Q: How does a nanobody grip a site where aromatic and aliphatic side chains lie among acidic ones, which are costly to bury without a polar partner? The target is small ribosomal subunit protein uS2c from Galdieria sulphuraria.

Target sequence: MTTSVVTLSELLAARVHLGHRFNKWNPKMVSFIYAERNKVHIIDLVQTAFLLGEACDYVKLLAKKGKKFLFVGTRQELNTILAEEAERCNSFYINQRWLGGLLTNWVTIKSRVQALEKKESEGFFNSLPKKESARLKKELDKLRRYFNGIRKMNTLPDVVIIIDQRKDLTAVQECNKLNIPTICIVDTNCNPDIVDLPIPANDDAICSVKLILGKLVDFIKEGQIERELSKTS

Starting nanobody: QVQLQESGGGLVQPGGSLRLSCAASGFTFSRNVMYWVRQAPEKGLEWVSTIFWTDGLTYYKDSVKGRFTVSRDNAKNTLYLQMNSLKPEDAAQYYCATRGKSSGPFAYRGQGTQVTVSS

Predicted complex (target, then binder):
Amino acid sequence: MTTSVVTLSELLAARVHLGHRFNKWNPKMVSFIYAERNKVHIIDLVQTAFLLGEACDYVKLLAKKGKKFLFVGTRQELNTILAEEAERCNSFYINQRWLGGLLTNWVTIKSRVQALEKKESEGFFNSLPKKESARLKKELDKLRRYFNGIRKMNTLPDVVIIIDQRKDLTAVQECNKLNIPTICIVDTNCNPDIVDLPIPANDDAICSVKLILGKLVDFIKEGQIERELSKTS
Amino acid sequence: QVQLQESGGGLVQPGGSLRLSCAASGFTFSRNVMYWVRQAPEKGLEWVSTIFWTDGLTYYKDSVKGRFTVSRDNAKNTLYLQMNSLKPEDAAQYYCATRGKSSGPFAYRGQGTQVTVSS
């Protein structure tokens, strides 16, 4: 168990400890709250360091086994950071919109995208009335934008990393229904009980999210490197 | 309410083996990270191993790697620790632990089971 993946000074500098106003909290977060200062709950960074370290160990072990990762964060201000971090470790991401049924109805949704792409390549849209052609092209463009980060994902992910539990609650629910492990940043207004590996942290500050994602990705990359080295020995 | 009950401790000679068990109830065992920790006299609580709920994912303290094997049976809500090649420094009260739903990492643990290694 590595409690040294990040220093408390690093967490403080990234404003990881600054939760929401005290009246917005979820009482199930009580054990992760250190104090209340200026009507804002302060997250216990000793627990954050431990739980982030545990999550890092977990993802490294999965990467050594060649497992697939899906990063989920659909808040607009996180779109670029989420994509960059996922791509850094050759992993998948959803940063635009989580379509209901994306995982639980994966086969149907993937087939729809494939069918529309085939019809476009065959020129079928040009044989339709303008109104119908425009509607189908708009649907395909929307699906392509939403699916950009999972274009190469041929099977369901082995683990899902979720940045904003409240924004992407449907993703959490689908993972739980399919028994896919979830790693989730939980701010003081989140429910830690519905995720498998909660990381108590500020989910509003971009620097907080970037620090946590960066550490997770660093360990995924370490596991991927160890996997490649074991193949050559 | 979380309940954990350890068993299987005893007296062994150096190099001997023991298998500890932990019966769990009061929480969804199959979705929780489980730990083995130990405490020697006049020492603090020491982490020994972690087992994740996904099959075969385990992590060990360096001093026990290769000698100890943690496992779980989610159908029986039971955690196990197979201890081989026991050394005098392994003598301790052993506890299984869990963080539970929203608690810190070792918030819940049982009464423990004593492991004694005669030298």
């Amino acid at each position: 168990m590595t409690t040294s993946v990040v220093t408390l000074s690093e967490l403080l500098a990234a404003r990881v400890h600054l939760g929401h106003r005290f009246n917005k909290w979820n009482p199930k977060m009580v054990s992760f709250i250190y104090a209340e200062r200026n009507k804002v709950h302060i997250i216990d960074l000793v627990q954050t360091a431990f739980l982030l370290g545990e999550a890092c160990d977990y993802v490294k072990l999965l990467a050594k086994k060649g497992k697939k990762f899906l990063f989920v964060g659909t808040r607009q201000e996180l779109n670029t950071i989420l994509a960059e971090e996922a791509e850094r470790c050759n992993s998948f991401y959803i940063n635009q919109r989580w379509l209901g049924g994306l995982l639980t109805n994966w086969v149907t949704i993937k087939s729809r995208v494939q069918a529309l792409e085939k019809k476009e390549s065959e020129g079928f849209f040009n044989s339709l009335p303008k109104k119908e052609s425009a509607r189908l092209k708009k649907e395909l463009d929307k699906l392509r934008r939403y699916f950009n980060g999972i274009r190469k994902m041929n099977t369901l992910p082995d683990v899902v990393i979720i940045i904003d539990q409240r924004k992407d609650l449907t993703a959490v629910q689908e993972c739980n229904k399919l028994n896919i492990p979830t790693i989730c940043i939980v701010d003081t207004n989140c429910n830690p009980d519905i995720v498998d590996l909660p990381i108590p942290a500020n989910d509003d500050a971009i620097c907080s999210v970037k620090l946590i994602l960066g550490k997770l990705v660093d360990f995924i990359k370490e596991g991927q490197i160890e996997r490649e080295l074991s193949k050559t020995s | 309410q979380v309940q954990l009950q350890e068993s299987g401790g005893g007296l062994v000679q150096p190099g001997g083996s023991l298998r500890l068990s932990c019966a769990a109830s009061g929480f969804t065992f199959s979705r929780n990270v489980m730990y083995w920790v130990r405490q020697a006299p006049e020492k603090g609580l020491e982490w020994v191993s972690t087992i994740f709920w996904t099959d075969g994912l385990t992590y060990y303290k360096d001093s026990v790697k290769g000698r100890f094997t943690v496992s779980r049976d989610n159908a029986k809500n039971t955690l196990y620790l197979q201890m081989n090649s026991l050394k005098p420094e392994d003598a301790a009260q052993y506890y299984c632990a869990t963080r539970g739903k929203s608690s810190g990492p070792f918030a819940y643990r049982g009464q423990g089971t004593q492991v004694t290694v005669s030298s």

A: The structures and outcomes here are a model's predictions, plausible but untested by experiment. Numbering runs sequentially along each chain, without an antibody scheme. Initially, binder Tyr35 and Arg99 pair with target Glu54, while the CDR2 loop covers target Tyr58, Leu61 and Leu197.

Q: What does V33T/F52W/G56D/K101R do to the binder?

A: Phe52 rests on target Glu54, Tyr58 and Leu197, and Lys101 on target Asp193; Val33 and Gly56 make only glancing contact. The mutant is strongly disfavored by the calculation. It has no reliable pose, so the cause is unclear.

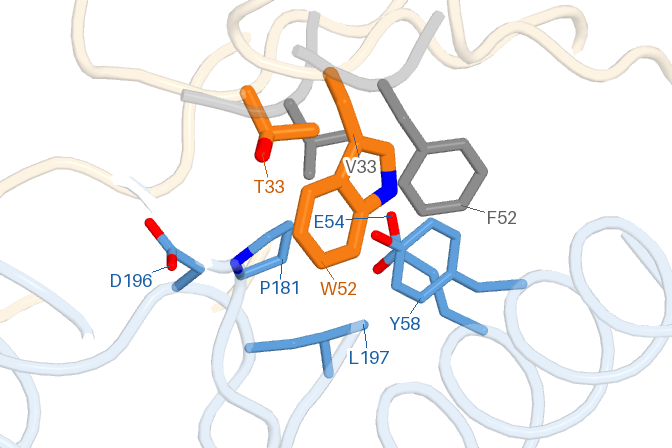
F52W and V33T near target Glu54, Tyr58 and Leu197, with old side chains gray, new ones orange and target residues blue. Here and below, any dashes link polar atoms that lie close in one sampled model; the discussion ignores those that don't recur across predictions.

Q: And W53V/T54L?

A: Trp53 covers target Pro181, Asp196 and Leu197, while Thr54 grazes target Tyr58 and Pro181. This is a large predicted loss, without a settled pose. Valine may be too small to replace the indole.

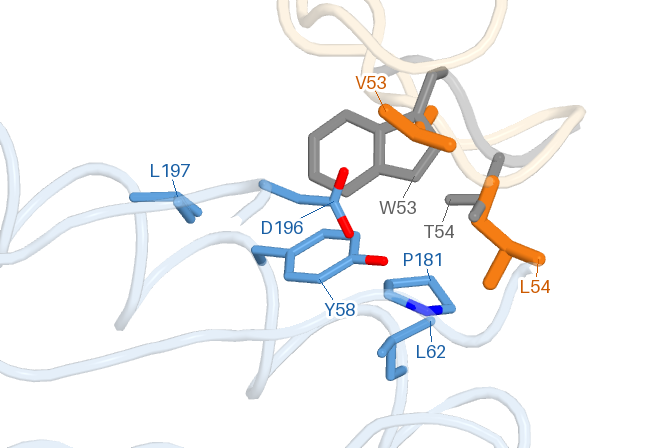
W53V/T54L beside target Tyr58, Pro181 and Leu197.

Q: What about K101R alone?

A: Replacing the lysine against target Asp193 probably comes out behind. Arginine keeps that contact and adds a salt bridge to target Asp196, so the contacts do not explain the result.

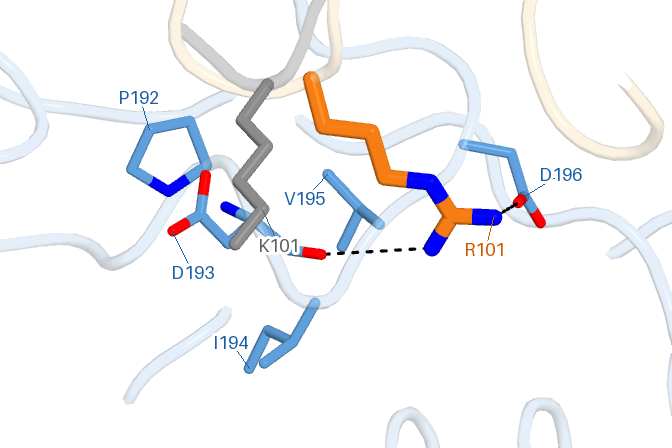
K101R near target Asp193 and Asp196.

Q: How does F52W/W53L/T54P/K101R fare?

A: It changes both rings on target Leu197, their neighboring threonine and the lysine on target Asp193. It is far inferior by the score and cannot be placed confidently. Losing Trp53 or constraining the loop with proline could contribute.

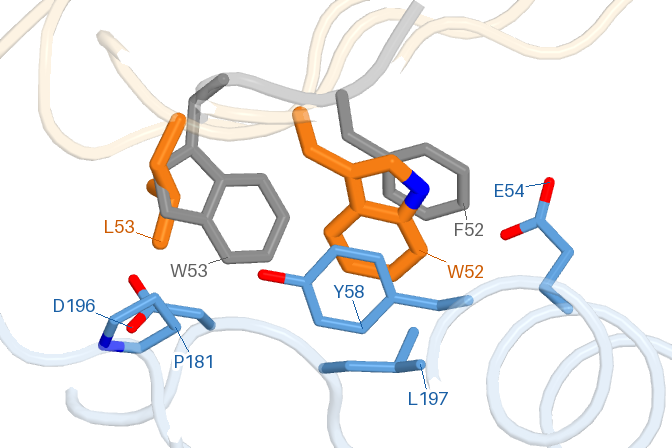
F52W and W53L facing target Tyr58, Pro181 and Leu197.

Q: What happens with N32H/V33T?

A: Binder Asn32 has no lasting contact, and Val33 brushes target Glu54 and Leu197. The pair is predicted to impair binding severely. No dependable pose emerges; perhaps these positions shape CDR1.

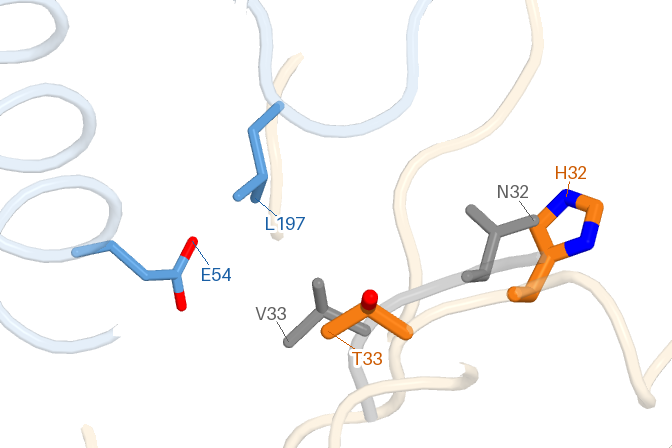
N32H/V33T near target Glu54 and Leu197.

Q: And N32F/V33T/K101R/G104P?

A: Alongside those CDR1 positions and the lysine on target Asp193, this changes Gly104, which skims target Gln47. It comes out ahead in the prediction and becomes the best design so far. Arg101 hydrogen-bonds to the backbone of target Asp193 and Val195 and forms a salt bridge with Asp196. Pro104 meets target Ser31, while binder Phe32 has no steady partner. Proline may stiffen CDR3 usefully, but no single mutation can take the credit.

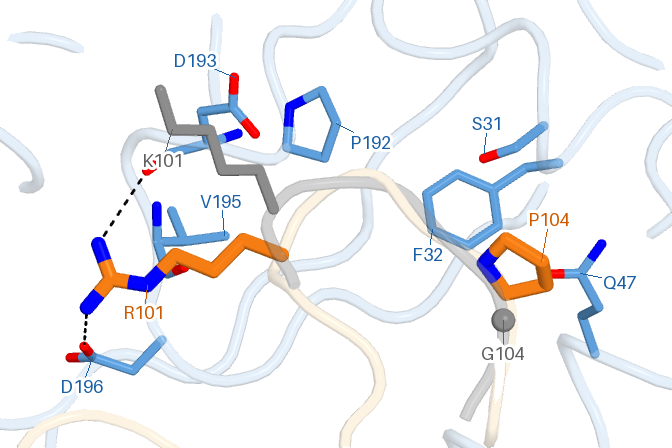
K101R and G104P with target Ser31, Asp193, Val195 and Asp196.

Q: What does F52Y/Y59N do on that background?

A: Phe52 lies against target Glu54 and Tyr58, and Tyr59 against target Thr2 and Asp57. The result is a predicted gain, and both mutations are kept. Tyr52 contacts target Tyr58 and Leu61, while Asn59 hardly reaches the target. The ring at 52 may fit the helix better, though the two effects cannot be separated.

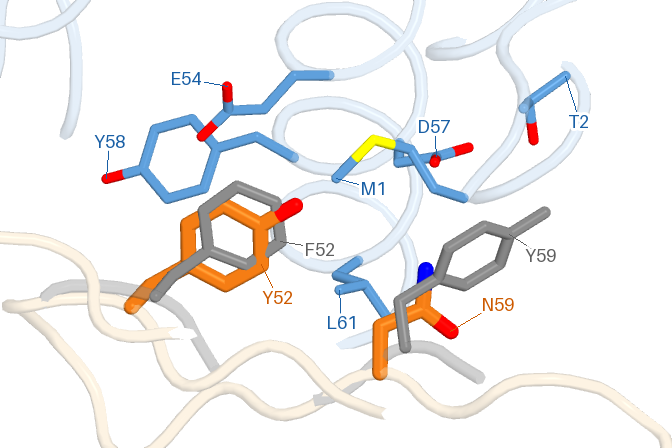
F52Y/Y59N along target Asp57, Tyr58 and Leu61.

Q: What about Y52W/N59Y?

A: Tyr52 sits on target Tyr58 and Leu61, and Asn59 grazes target Met1 and Asp57. The mutant falls far behind in the prediction. Both new rings make contact, but binder Arg99 loses its salt bridge to target Glu54 and Trp53 leaves target Pro181. The added bulk may displace neighbors.

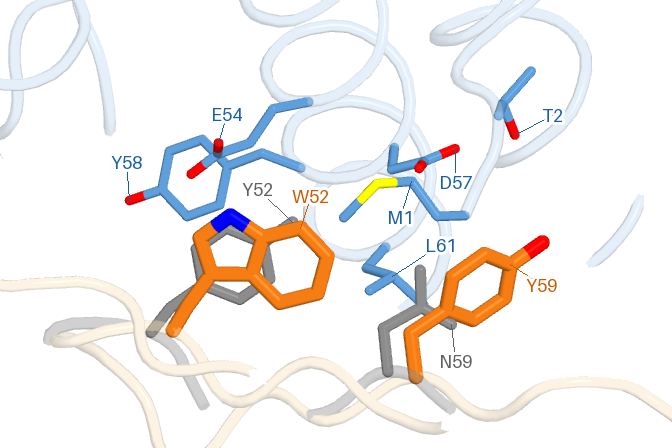
Y52W/N59Y beside target Glu54, Asp57 and Tyr58.

Q: And Y52W/W53L/N59Y/S103G?

A: This also replaces Trp53, on target Tyr58, Pro181 and Asp196, and Ser103, lightly touching target Ser31, Phe32 and Gln47. The calculation strongly disfavors it. With no trustworthy pose, blame cannot be assigned.

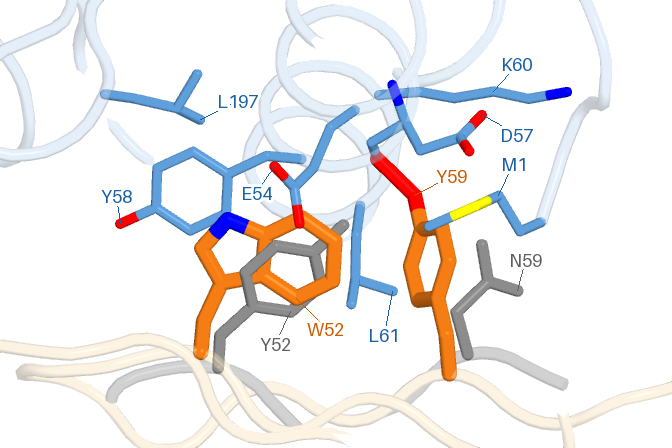
Y52W and N59Y near target Asp57, Tyr58 and Leu61.

Q: How about G56D/N59Y?

A: Gly56 has no steady contact, and Asn59 only skims target Met1 and Asp57. This is a predicted loss. Tyr59 gains a hydrogen bond to the backbone of target Asp57 and reaches Leu61, but binder Tyr52 loses that leucine and Asp56 finds no target partner. The rings may compete, or the turn may need glycine.

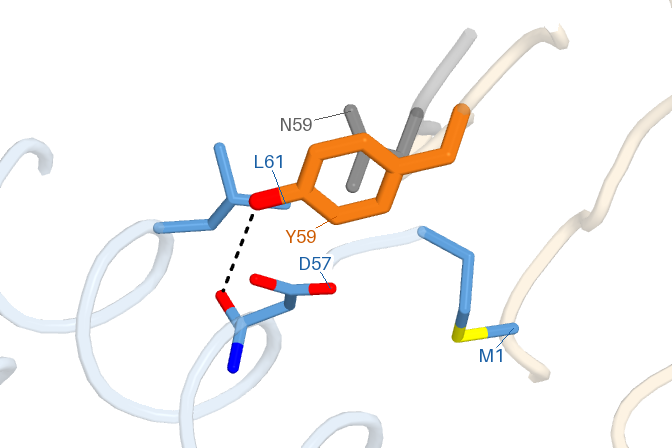
N59Y with target Met1, Asp57 and Leu61.

Q: What does Y35N/L57I/S102Y/P105V do?

A: Tyr35 hydrogen-bonds to target Glu54, and Ser102 to target Ser31 and Asp193. Leu57 covers target Tyr58, Leu61, Leu62 and Lys65, and Pro105 target Gln47 and Phe50. The mutant is far inferior by the score, with no clear pose, plausibly because several anchors change together.

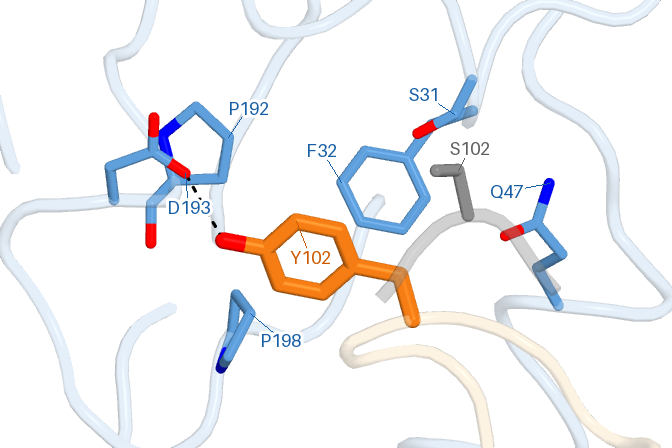
S102Y near target Ser31, Pro192 and Asp193, with the old binder laid onto the new pose.

Q: And T54W?

A: Binder Thr54 hydrogen-bonds to target Tyr58. The mutation is predicted to improve binding and is carried forward. Tryptophan keeps a hydrogen bond there and spreads over target Tyr58, Pro181, Asp196 and Leu197, probably burying surface that threonine cannot reach.

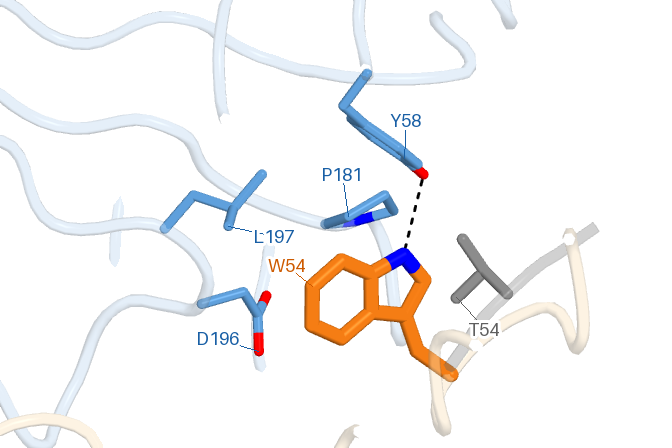
T54W against target Tyr58, Pro181, Asp196 and Leu197.

Q: What does Y52W/N59Y do with Trp54 present?

A: Tyr52 now rests on target Tyr58, and Asn59 brushes target Asp57 and Leu61. The pair is slightly favored by the calculation and joins the best design so far. The pose shifts: Trp52 hydrogen-bonds to target Glu54 while touching Tyr58, and binder Tyr59 meets target Asp57. Since the same pair scores poorly with Thr54, its effect appears to depend on the surrounding loop.

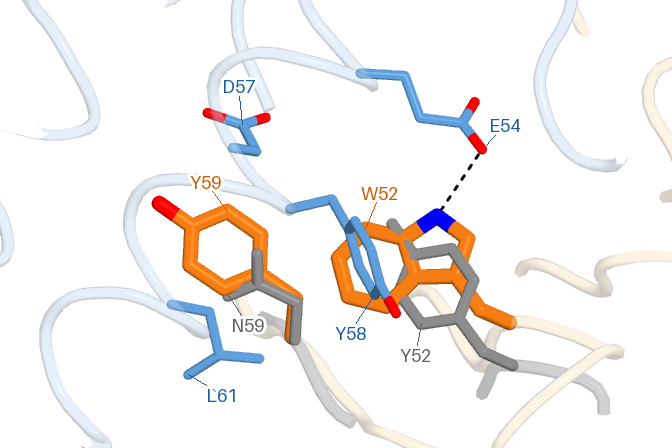
Y52W/N59Y facing target Glu54, Asp57 and Tyr58.

Q: What about W54T/D55E?

A: Trp54 and Asp55 both hydrogen-bond to target Tyr58, and the indole covers the patch around target Pro181. The prediction is essentially unchanged, so the mutant is not kept. Thr54 makes little contact and Glu55 nothing steady. New hydrogen bonds may compensate, from binder Arg31 to the target backbone at Asp193 and Val195, and from Thr33 to target Glu54.

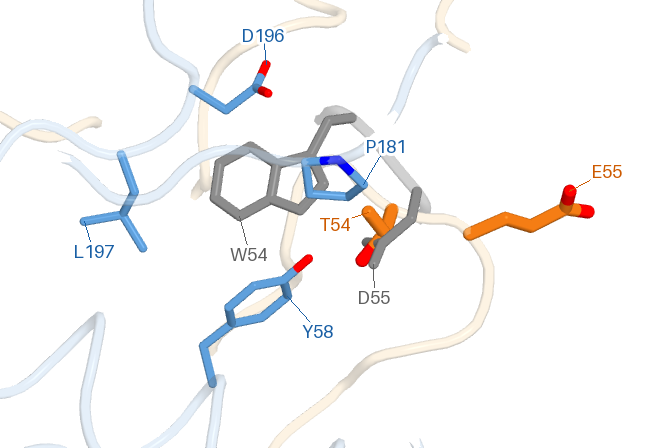
W54T/D55E near target Tyr58 and Pro181.

Q: And T33K/W52F?

A: Thr33 grazes target Glu54, while Trp52 hydrogen-bonds to it and lies on target Tyr58. The predicted loss is large, and the pose is uncertain. Phenylalanine cannot donate that bond, and lysine may be too long here.

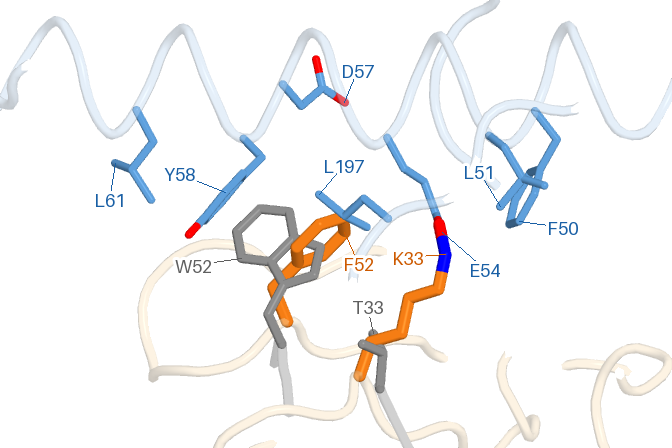
T33K/W52F beside target Glu54 and Tyr58.

Q: How does T33P/W52F/W54I/R101K fare?

A: Thr33 and Trp52 face target Glu54, Trp54 covers target Tyr58 and Pro181, and Arg101 now pairs with target Asp193. The mutant comes out far behind in the prediction. In a shifted pose, Phe52 and Ile54 still pack but lack the tryptophans' hydrogen bonds, and Lys101 pairs with target Asp196. Those missing bonds or proline strain in CDR1 could be responsible.

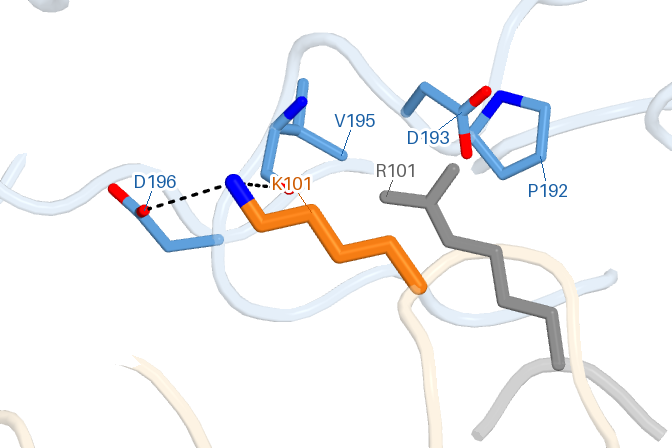
R101K near target Asp193 and Asp196, with the old binder laid onto the new pose.

Q: Which design is best overall?

A: The one carrying N32F/V33T/F52W/T54W/K101R/G104P, which is far superior to the start by the score and has a confidently modelled interface.

Final sequence: QVQLQESGGGLVQPGGSLRLSCAASGFTFSRFTMYWVRQAPEKGLEWVSTIWWWDGLTYYKDSVKGRFTVSRDNAKNTLYLQMNSLKPEDAAQYYCATRGRSSPPFAYRGQGTQVTVSS

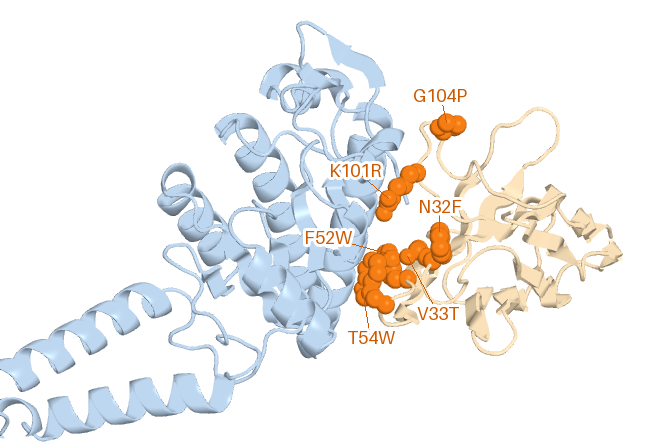
The final complex, with the target pale blue, the binder pale orange and side chains that differ from the start as orange spheres.

Q: What does this target want from a binder?

A: The predictions favor aromatic side chains that also hydrogen-bond: Tyr35 and Trp52 at target Glu54, and Trp54 at target Tyr58, although Thr54 paired with Glu55 does about as well. Around them, binder Trp47, Trp53, Leu57 and Tyr59 cover target Met1, Asp196, Leu61 and Asp57, respectively. In CDR3, Arg99, Pro105 and Phe106 supply packing against target Phe50. Arg101 suits the target's acidic Asp193 loop, but its predicted gain comes only together with Phe32, Thr33 and Pro104 in the binder.

The predictions disfavor combinations that shrink Trp53, put aspartate at 56, remove the hydrogen-bond donors at both 52 and 54, or replace several anchors at once. Bulk at 52 and 59 is best judged together with the neighboring residues.